# Nanobody substitutions against ribonuclease P protein component 4

The target is archaeal ribonuclease P protein component 4, part of the enzyme that trims the 5′ ends of precursor tRNAs.

Target sequence: MGKRQKKGDKLVVQERISRLFSLSRRVFKESPELSNRYVKLARDLGMRFRVKIPTKYKKEYCKKCHTYLKPGVSSKIRLSQNRQSKVMVSCLACGNIMRYPYSREKEKA

Starting nanobody: DVQLQASGGGSVQAGGSLRLSCVASQNISRMFGMGWYRQVPGSQRERVALITFGGIHYAGSVEGRFTISRDNAKNSIYLQMNNLKPEDSAVYYCRAAYYNEYWGQGTQVTVSS

Co-folded model of the target and the binder:
Amino acid sequence: MGKRQKKGDKLVVQERISRLFSLSRRVFKESPELSNRYVKLARDLGMRFRVKIPTKYKKEYCKKCHTYLKPGVSSKIRLSQNRQSKVMVSCLACGNIMRYPYSREKEKA
Amino acid sequence: DVQLQASGGGSVQAGGSLRLSCVASQNISRMFGMGWYRQVPGSQRERVALITFGGIHYAGSVEGRFTISRDNAKNSIYLQMNNLKPEDSAVYYCRAAYYNEYWGQGTQVTVSS
């Protein structure tokens, strides 16, 4: 299934993935369950059609339980003070901690 | 804001079963996650079982013996604990994640040899 995808098909899938994350973000406050279903649909589309989910969207859900991550609501963010500054994102639903490099974005105290 | 009431603890012989219940004061279908933690005095609370929108997760020490479930109509989650062992003795807490983290009062589980 999907092993002979045309370039046009992948572009359409990429656009659908982007739209699903936009919908997920918008609906989260009113229906976290529906928000998470949109994340699942986006992930399923990416797997089915072998389309990578862009890194920016991968940061919008928990890598372990796949809960949509709304900062201050379904996730908590803090900066690590260890040897390198890193952004730590804790998923409130499952407790998984995701660590990202503190690279292009500056956090000033 | 969310009140959680845990029940169903008690004393049981090793190999026995117990069923814990946790009733929420709000609609659990909106919660990001619900589950059970346990704590032995002097130790940190340990995650036992979770239901999230992404699925169900168990600690390795209880997998195959414990089953978590939820009943949205009753605003409840349950923990069916089978083949209990003395090391399962602890205070069991239910937890809900919904804009904040909410904890129930503990219920004691004691498993004797």

The site combines a helical patch, running from target Phe28 to Asn36, with loops carrying Lys64, Cys65, Lys70, Val73, Ser74 and Leu92 to Cys94. Numbering is sequential along each chain, rather than following an antibody scheme. Every structure and binding effect described here comes from computation, not measurement. Each trial makes one substitution in the current lead, initially the starting nanobody, and is compared with it.

## The edge of CDR3 and the CDR2 loop

Binder Asn100, in CDR3, only grazes target Leu92. What does N100S do?

Prediction: Affinity is essentially unchanged in the model, and the current lead stays. Serine grazes Leu92 too, suggesting that this peripheral position contributes little with either small polar residue.

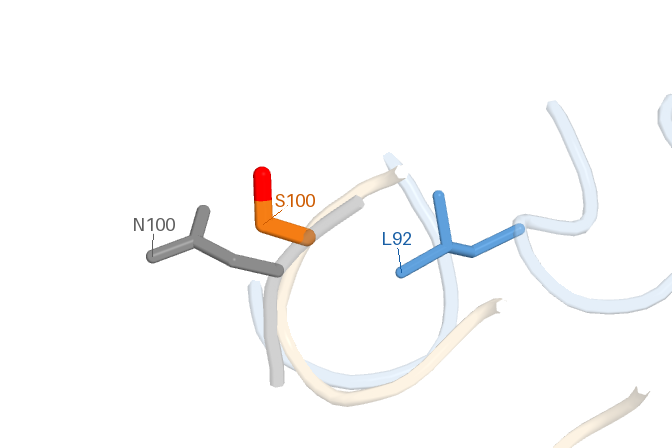
N100S beside target Leu92, with the old side chain gray, the new one orange and target residues blue. These views use one predicted model apiece and draw its polar contacts as dashes; the description keeps to bonds found in a majority of the models.

In CDR2, binder Phe53 lies against target Pro32, Glu33 and Asn36. How does F53P fare?

Prediction: Computed affinity decreases, and the substitution is dropped. The variant cannot be placed reliably on the target. Proline probably covers too little of the helix, and it also constrains the loop's backbone.

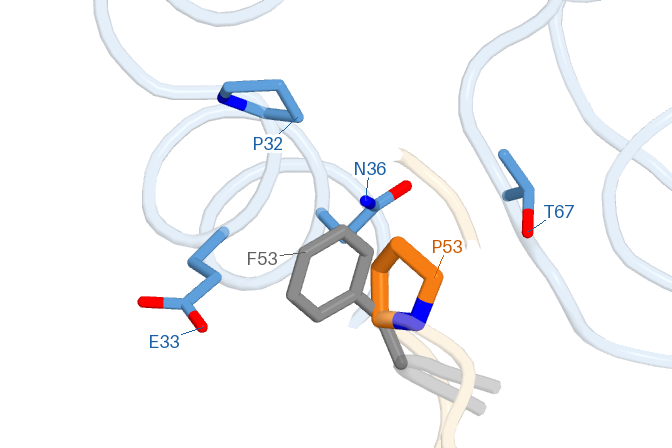
F53P with target Pro32, Glu33, Asn36 and Thr67.

Next door, binder Gly54 lightly brushes target Cys65. What follows from G54F?

Prediction: A large decrease in predicted affinity rules it out, and the binding geometry becomes uncertain. There may be no room for a ring, or the loop may need glycine's backbone freedom.

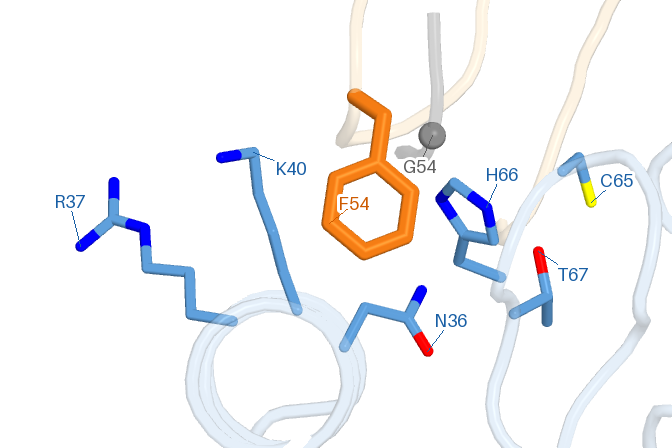
G54F with target Asn36, Arg37, Lys40, Cys65, His66 and Thr67.

## Facing target Ala93 and Cys94

Binder Gly33, in CDR1, makes only marginal contact with target Ala93. What happens with G33Q?

Prediction: Modelled affinity increases, and this variant becomes the current lead. Gln33 rests against Ala93 and hydrogen-bonds to its backbone, plausibly filling space that glycine left empty. Other changes may contribute: binder Arg30 gains a salt bridge to target Glu30, and binder Arg47 no longer sits near the like charge of target Lys64. Some packing is lost, including that of binder Ala97 against target Leu92.

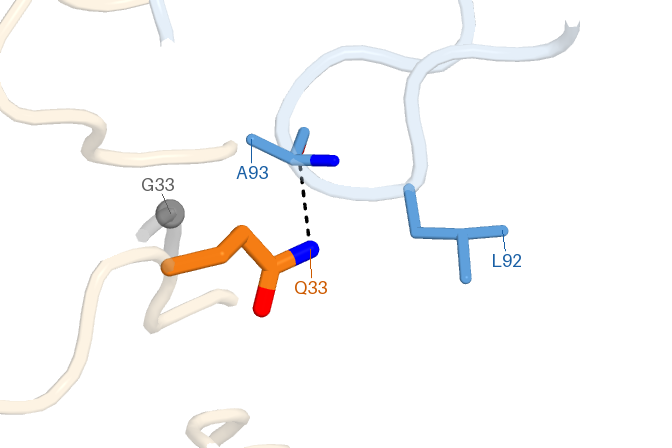
G33Q with target Leu92 and Ala93.

Binder Gln33 now touches target Ala93 and bonds to its backbone. What is the effect of Q33M?

Prediction: Expected affinity decreases sharply, so glutamine stays. No dependable binding mode emerges. Methionine is similar in size but lacks the amide, which suggests that bulk beside this stretch of target backbone needs to be polar.

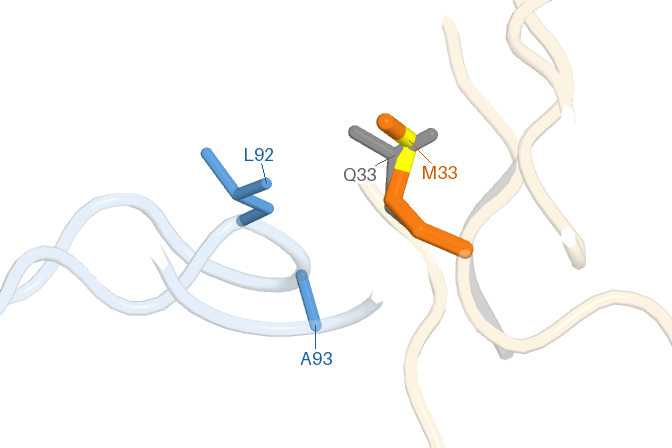
Q33M laid onto the earlier design's pose, with target Leu92 and Ala93.

Binder Leu50, in CDR2, sits against target Cys94. How does L50F compare?

Prediction: The computed affinity increases, and Phe50 is carried forward. It contacts the same cysteine, while binder Arg30 gains packing against target Glu30. However, binder Gln33 loses its hydrogen bond and binder His57 leaves target Lys64, so the contacts offer no clear explanation.

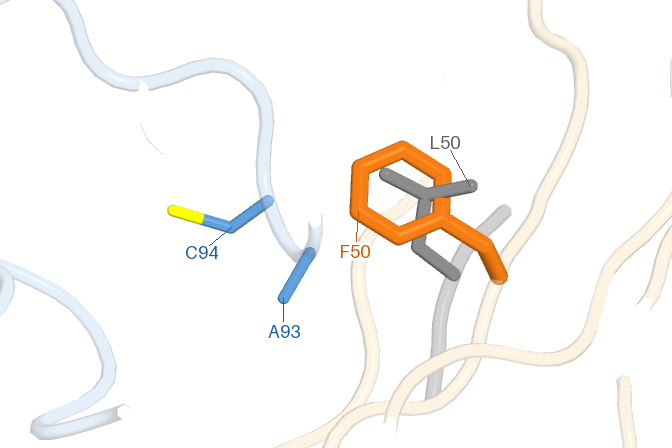
L50F with target Ala93 and Cys94.

## The helical patch and its neighbouring loop

In CDR1, binder Arg30 forms a salt bridge with target Glu30, hydrogen-bonds to its backbone, and leans on both it and Pro32. What does R30Q bring?

Prediction: There is a large decrease in modelled affinity, and arginine is kept. Gln30 touches target Ser31 and Pro32 and hydrogen-bonds to Ser31 and the Glu33 backbone. These neutral contacts apparently cannot replace the charge pair, though packing elsewhere also suffers, including that of binder Phe32 against target Phe28.

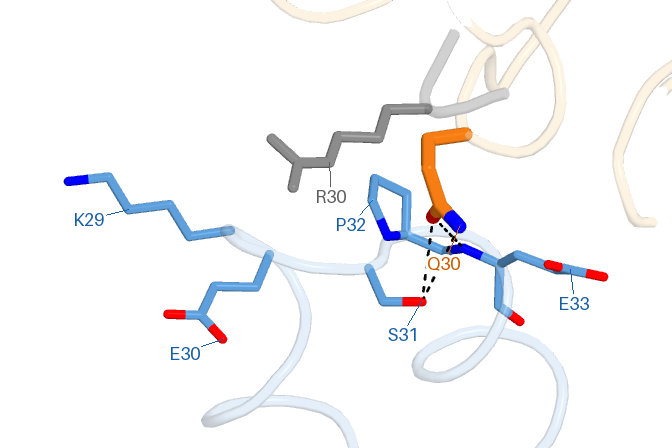
R30Q with target Lys29, Glu30, Ser31, Pro32 and Glu33.

Binder Tyr99, in CDR3, spans target Phe28, Lys29, Lys70 and Val73. What comes of Y99T?

Prediction: Predicted affinity decreases steeply, leaving the current lead in place. The model finds no trustworthy arrangement for the complex. Threonine retains a hydroxyl but is probably too short to bridge helix and loop.

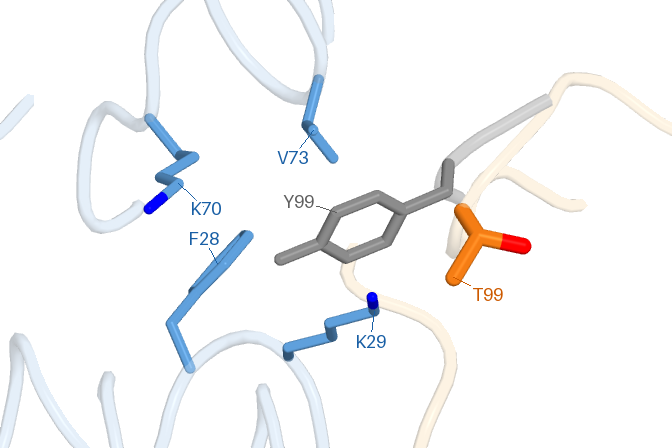
Y99T with target Phe28, Lys29, Lys70 and Val73.

Binder Phe32, in CDR1, nestles among target Phe28, Val73, Ser74 and Ala93. How does F32Y perform?

Prediction: The variant is set aside after a large decrease in computed affinity. Tyr32 reaches target Thr67 and hydrogen-bonds to the Val73 backbone, but loses Phe28. Binder Gln33 regains its hydrogen bond, while binder Arg30 loses its backbone bond and packing with target Glu30. The hydroxyl seems to shift a closely fitted ring, at a cost the new bonds do not repay.

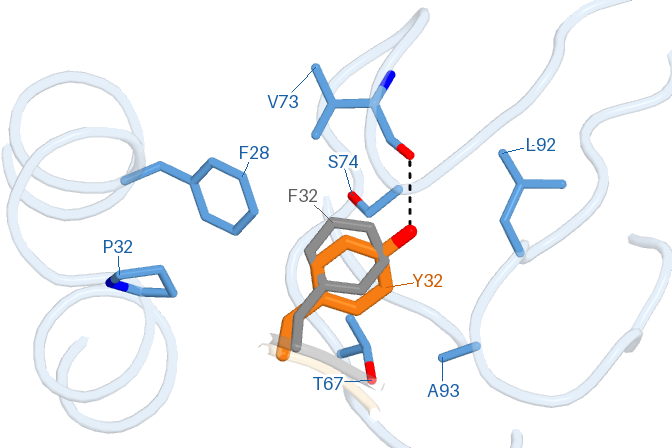
F32Y with target Phe28, Pro32, Thr67, Val73, Ser74, Leu92 and Ala93.

Binder Phe53 still covers target Pro32, Glu33 and Asn36. What about F53Y?

Prediction: Expected affinity decreases greatly, and phenylalanine remains. The variant's placement is unreliable, so any reason is tentative: the hydroxyl may crowd the helix or be buried without a partner.

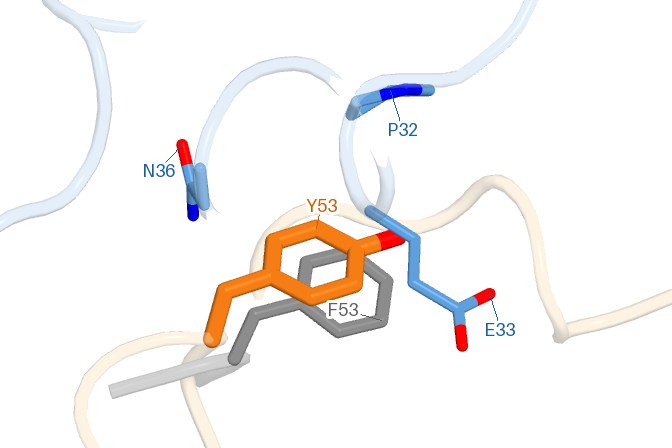
F53Y with target Pro32, Glu33 and Asn36.

Back at binder Phe32, the ring contacts target Phe28, Val73, Ser74 and Ala93. What does F32L do?

Prediction: Modelled affinity decreases by a wide margin, with no convincing docked position, and leucine is discarded. Taken with the tyrosine result, this suggests a site that needs a flat, wholly nonpolar ring.

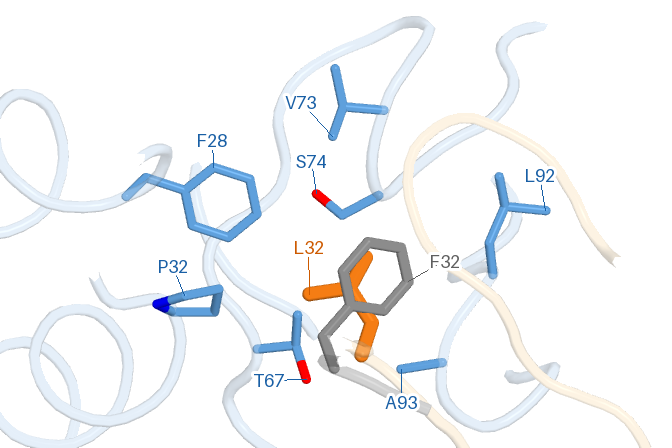
F32L with target Phe28, Pro32, Thr67, Val73, Ser74, Leu92 and Ala93.

What happens when F53L replaces the binder ring lying on target Pro32, Glu33 and Asn36?

Prediction: The decrease in predicted affinity is large, and the current lead is retained. The orientation on the target is again uncertain. Proline, tyrosine and leucine all trail phenylalanine, so its exact shape probably matters beyond hydrophobicity or aromaticity alone.

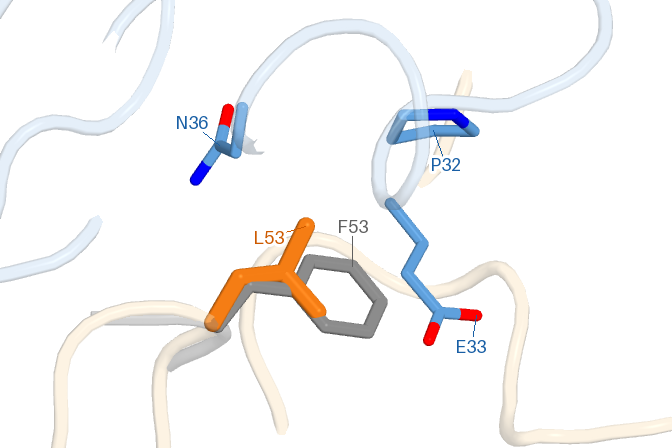
F53L with target Pro32, Glu33 and Asn36.

In CDR3, binder Tyr98 rests on target Lys29 and Pro32 and hydrogen-bonds to the Lys29 backbone. What results from Y98D?

Prediction: Computed affinity decreases heavily, so tyrosine stays. No well-defined complex is obtained. Although aspartate could in principle pair with lysine, it gives up the ring's reach and surface and may bring negative charge near target Glu30.

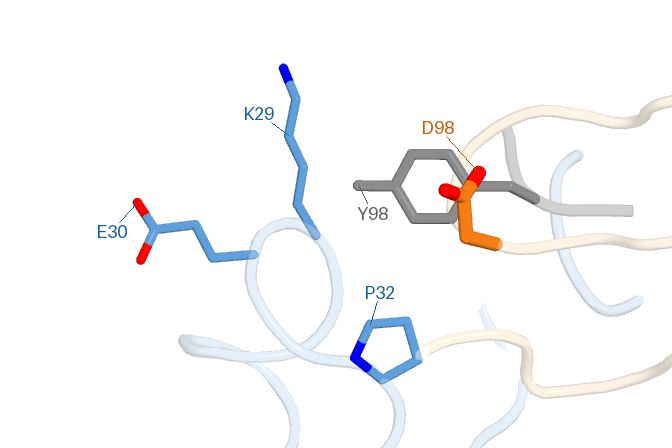
Y98D with target Lys29, Glu30 and Pro32.

Binder Tyr99 still touches target Phe28, Lys29, Lys70 and Val73. How does Y99L turn out?

Prediction: A large decrease in expected affinity excludes it. Leu99 keeps only Val73, and binder Arg30 loses its packing against the helix, although binder Gln33 and Arg95 regain hydrogen bonds to the target backbone. Like threonine, leucine appears unable to span this broad surface.

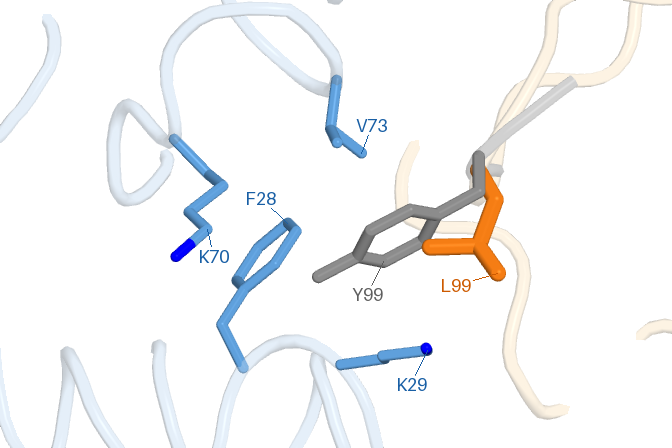
Y99L with target Phe28, Lys29, Lys70 and Val73.

## CDR2 beside target Lys64 and Cys94

Binder His57 lies against target Cys94. What is the consequence of H57Y?

Prediction: Predicted affinity increases, making this the current lead. Tyr57 keeps the Cys94 contact and also reaches target Lys64. The larger ring probably helps by joining the two loops and lying along the lysine's hydrocarbon stem.

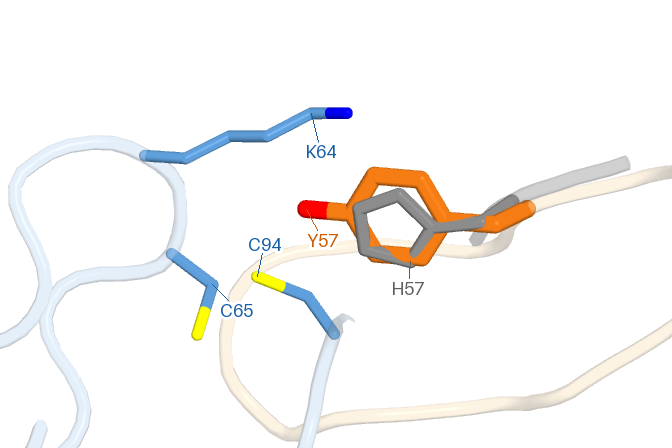
H57Y with target Lys64, Cys65 and Cys94.

Binder Phe50 also presses on target Cys94. What does F50V do?

Prediction: Affinity increases in the model, and valine is adopted. Val50 only skims target Ala93 and Cys94, yet binder Gln33, Tyr57 and Arg95 gain hydrogen bonds to the backbones of target Ala93, Lys64 and Leu92, respectively. Valine may let these neighbours settle closer. Since phenylalanine outperformed leucine before Tyr57 arrived, size alone does not explain this position, and its preference may depend on its surroundings.

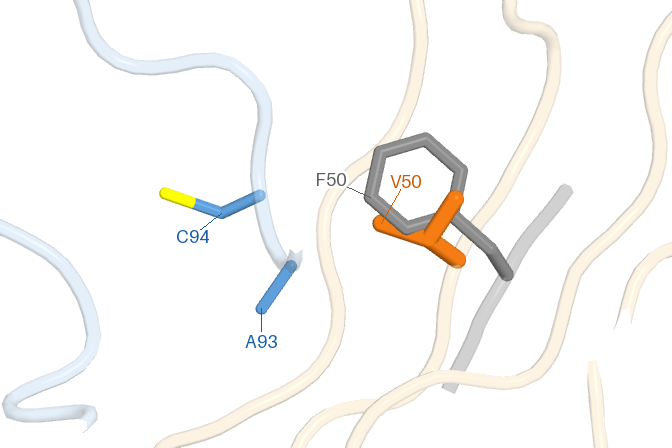
F50V with target Ala93 and Cys94.

## The resulting complex

The best design carries G33Q, H57Y and L50V, the last reached by way of phenylalanine. Its predicted affinity is far higher than the starting nanobody's, and its interface is modelled with confidence.

Final nanobody: DVQLQASGGGSVQAGGSLRLSCVASQNISRMFQMGWYRQVPGSQRERVAVITFGGIYYAGSVEGRFTISRDNAKNSIYLQMNNLKPEDSAVYYCRAAYYNEYWGQGTQVTVSS

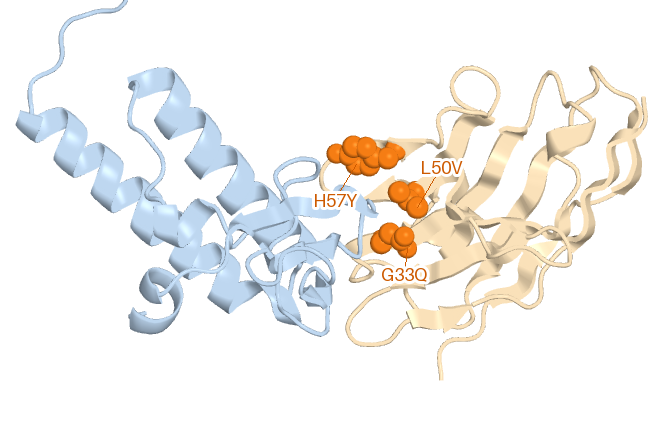
The whole final complex, with the target pale blue, the binder pale orange and side chains that differ from the start as orange spheres.

## What this target wants from a binder

Around the helical patch, the predictions favor a positive charge and closely fitted rings. Binder Arg30 pairs with target Glu30, Phe32 sits between target Phe28 and the loops, and Phe53 covers target Pro32, Glu33 and Asn36. Binder Tyr98 lies on target Lys29 and Pro32, while Tyr99 bridges from the helix to target Lys70 and Val73.

Along the loops, they favor side chains that hydrogen-bond to the target's backbone: binder Gln33 to Ala93 and binder Tyr57 to Lys64, with a compact Val50 nearby. Binder Arg47, Thr52 and Arg95 also contact the stretch from target Leu92 to Cys94, but their importance is untested. Binder position 100 accepts asparagine or serine.

In the binder, the predictions argue against neutralizing Arg30, adding a hydroxyl to Phe32 or Phe53, or trading the rings at 32, 53, 98 and 99 for smaller side chains. They also discourage methionine at 33 and a bulky ring in place of Gly54.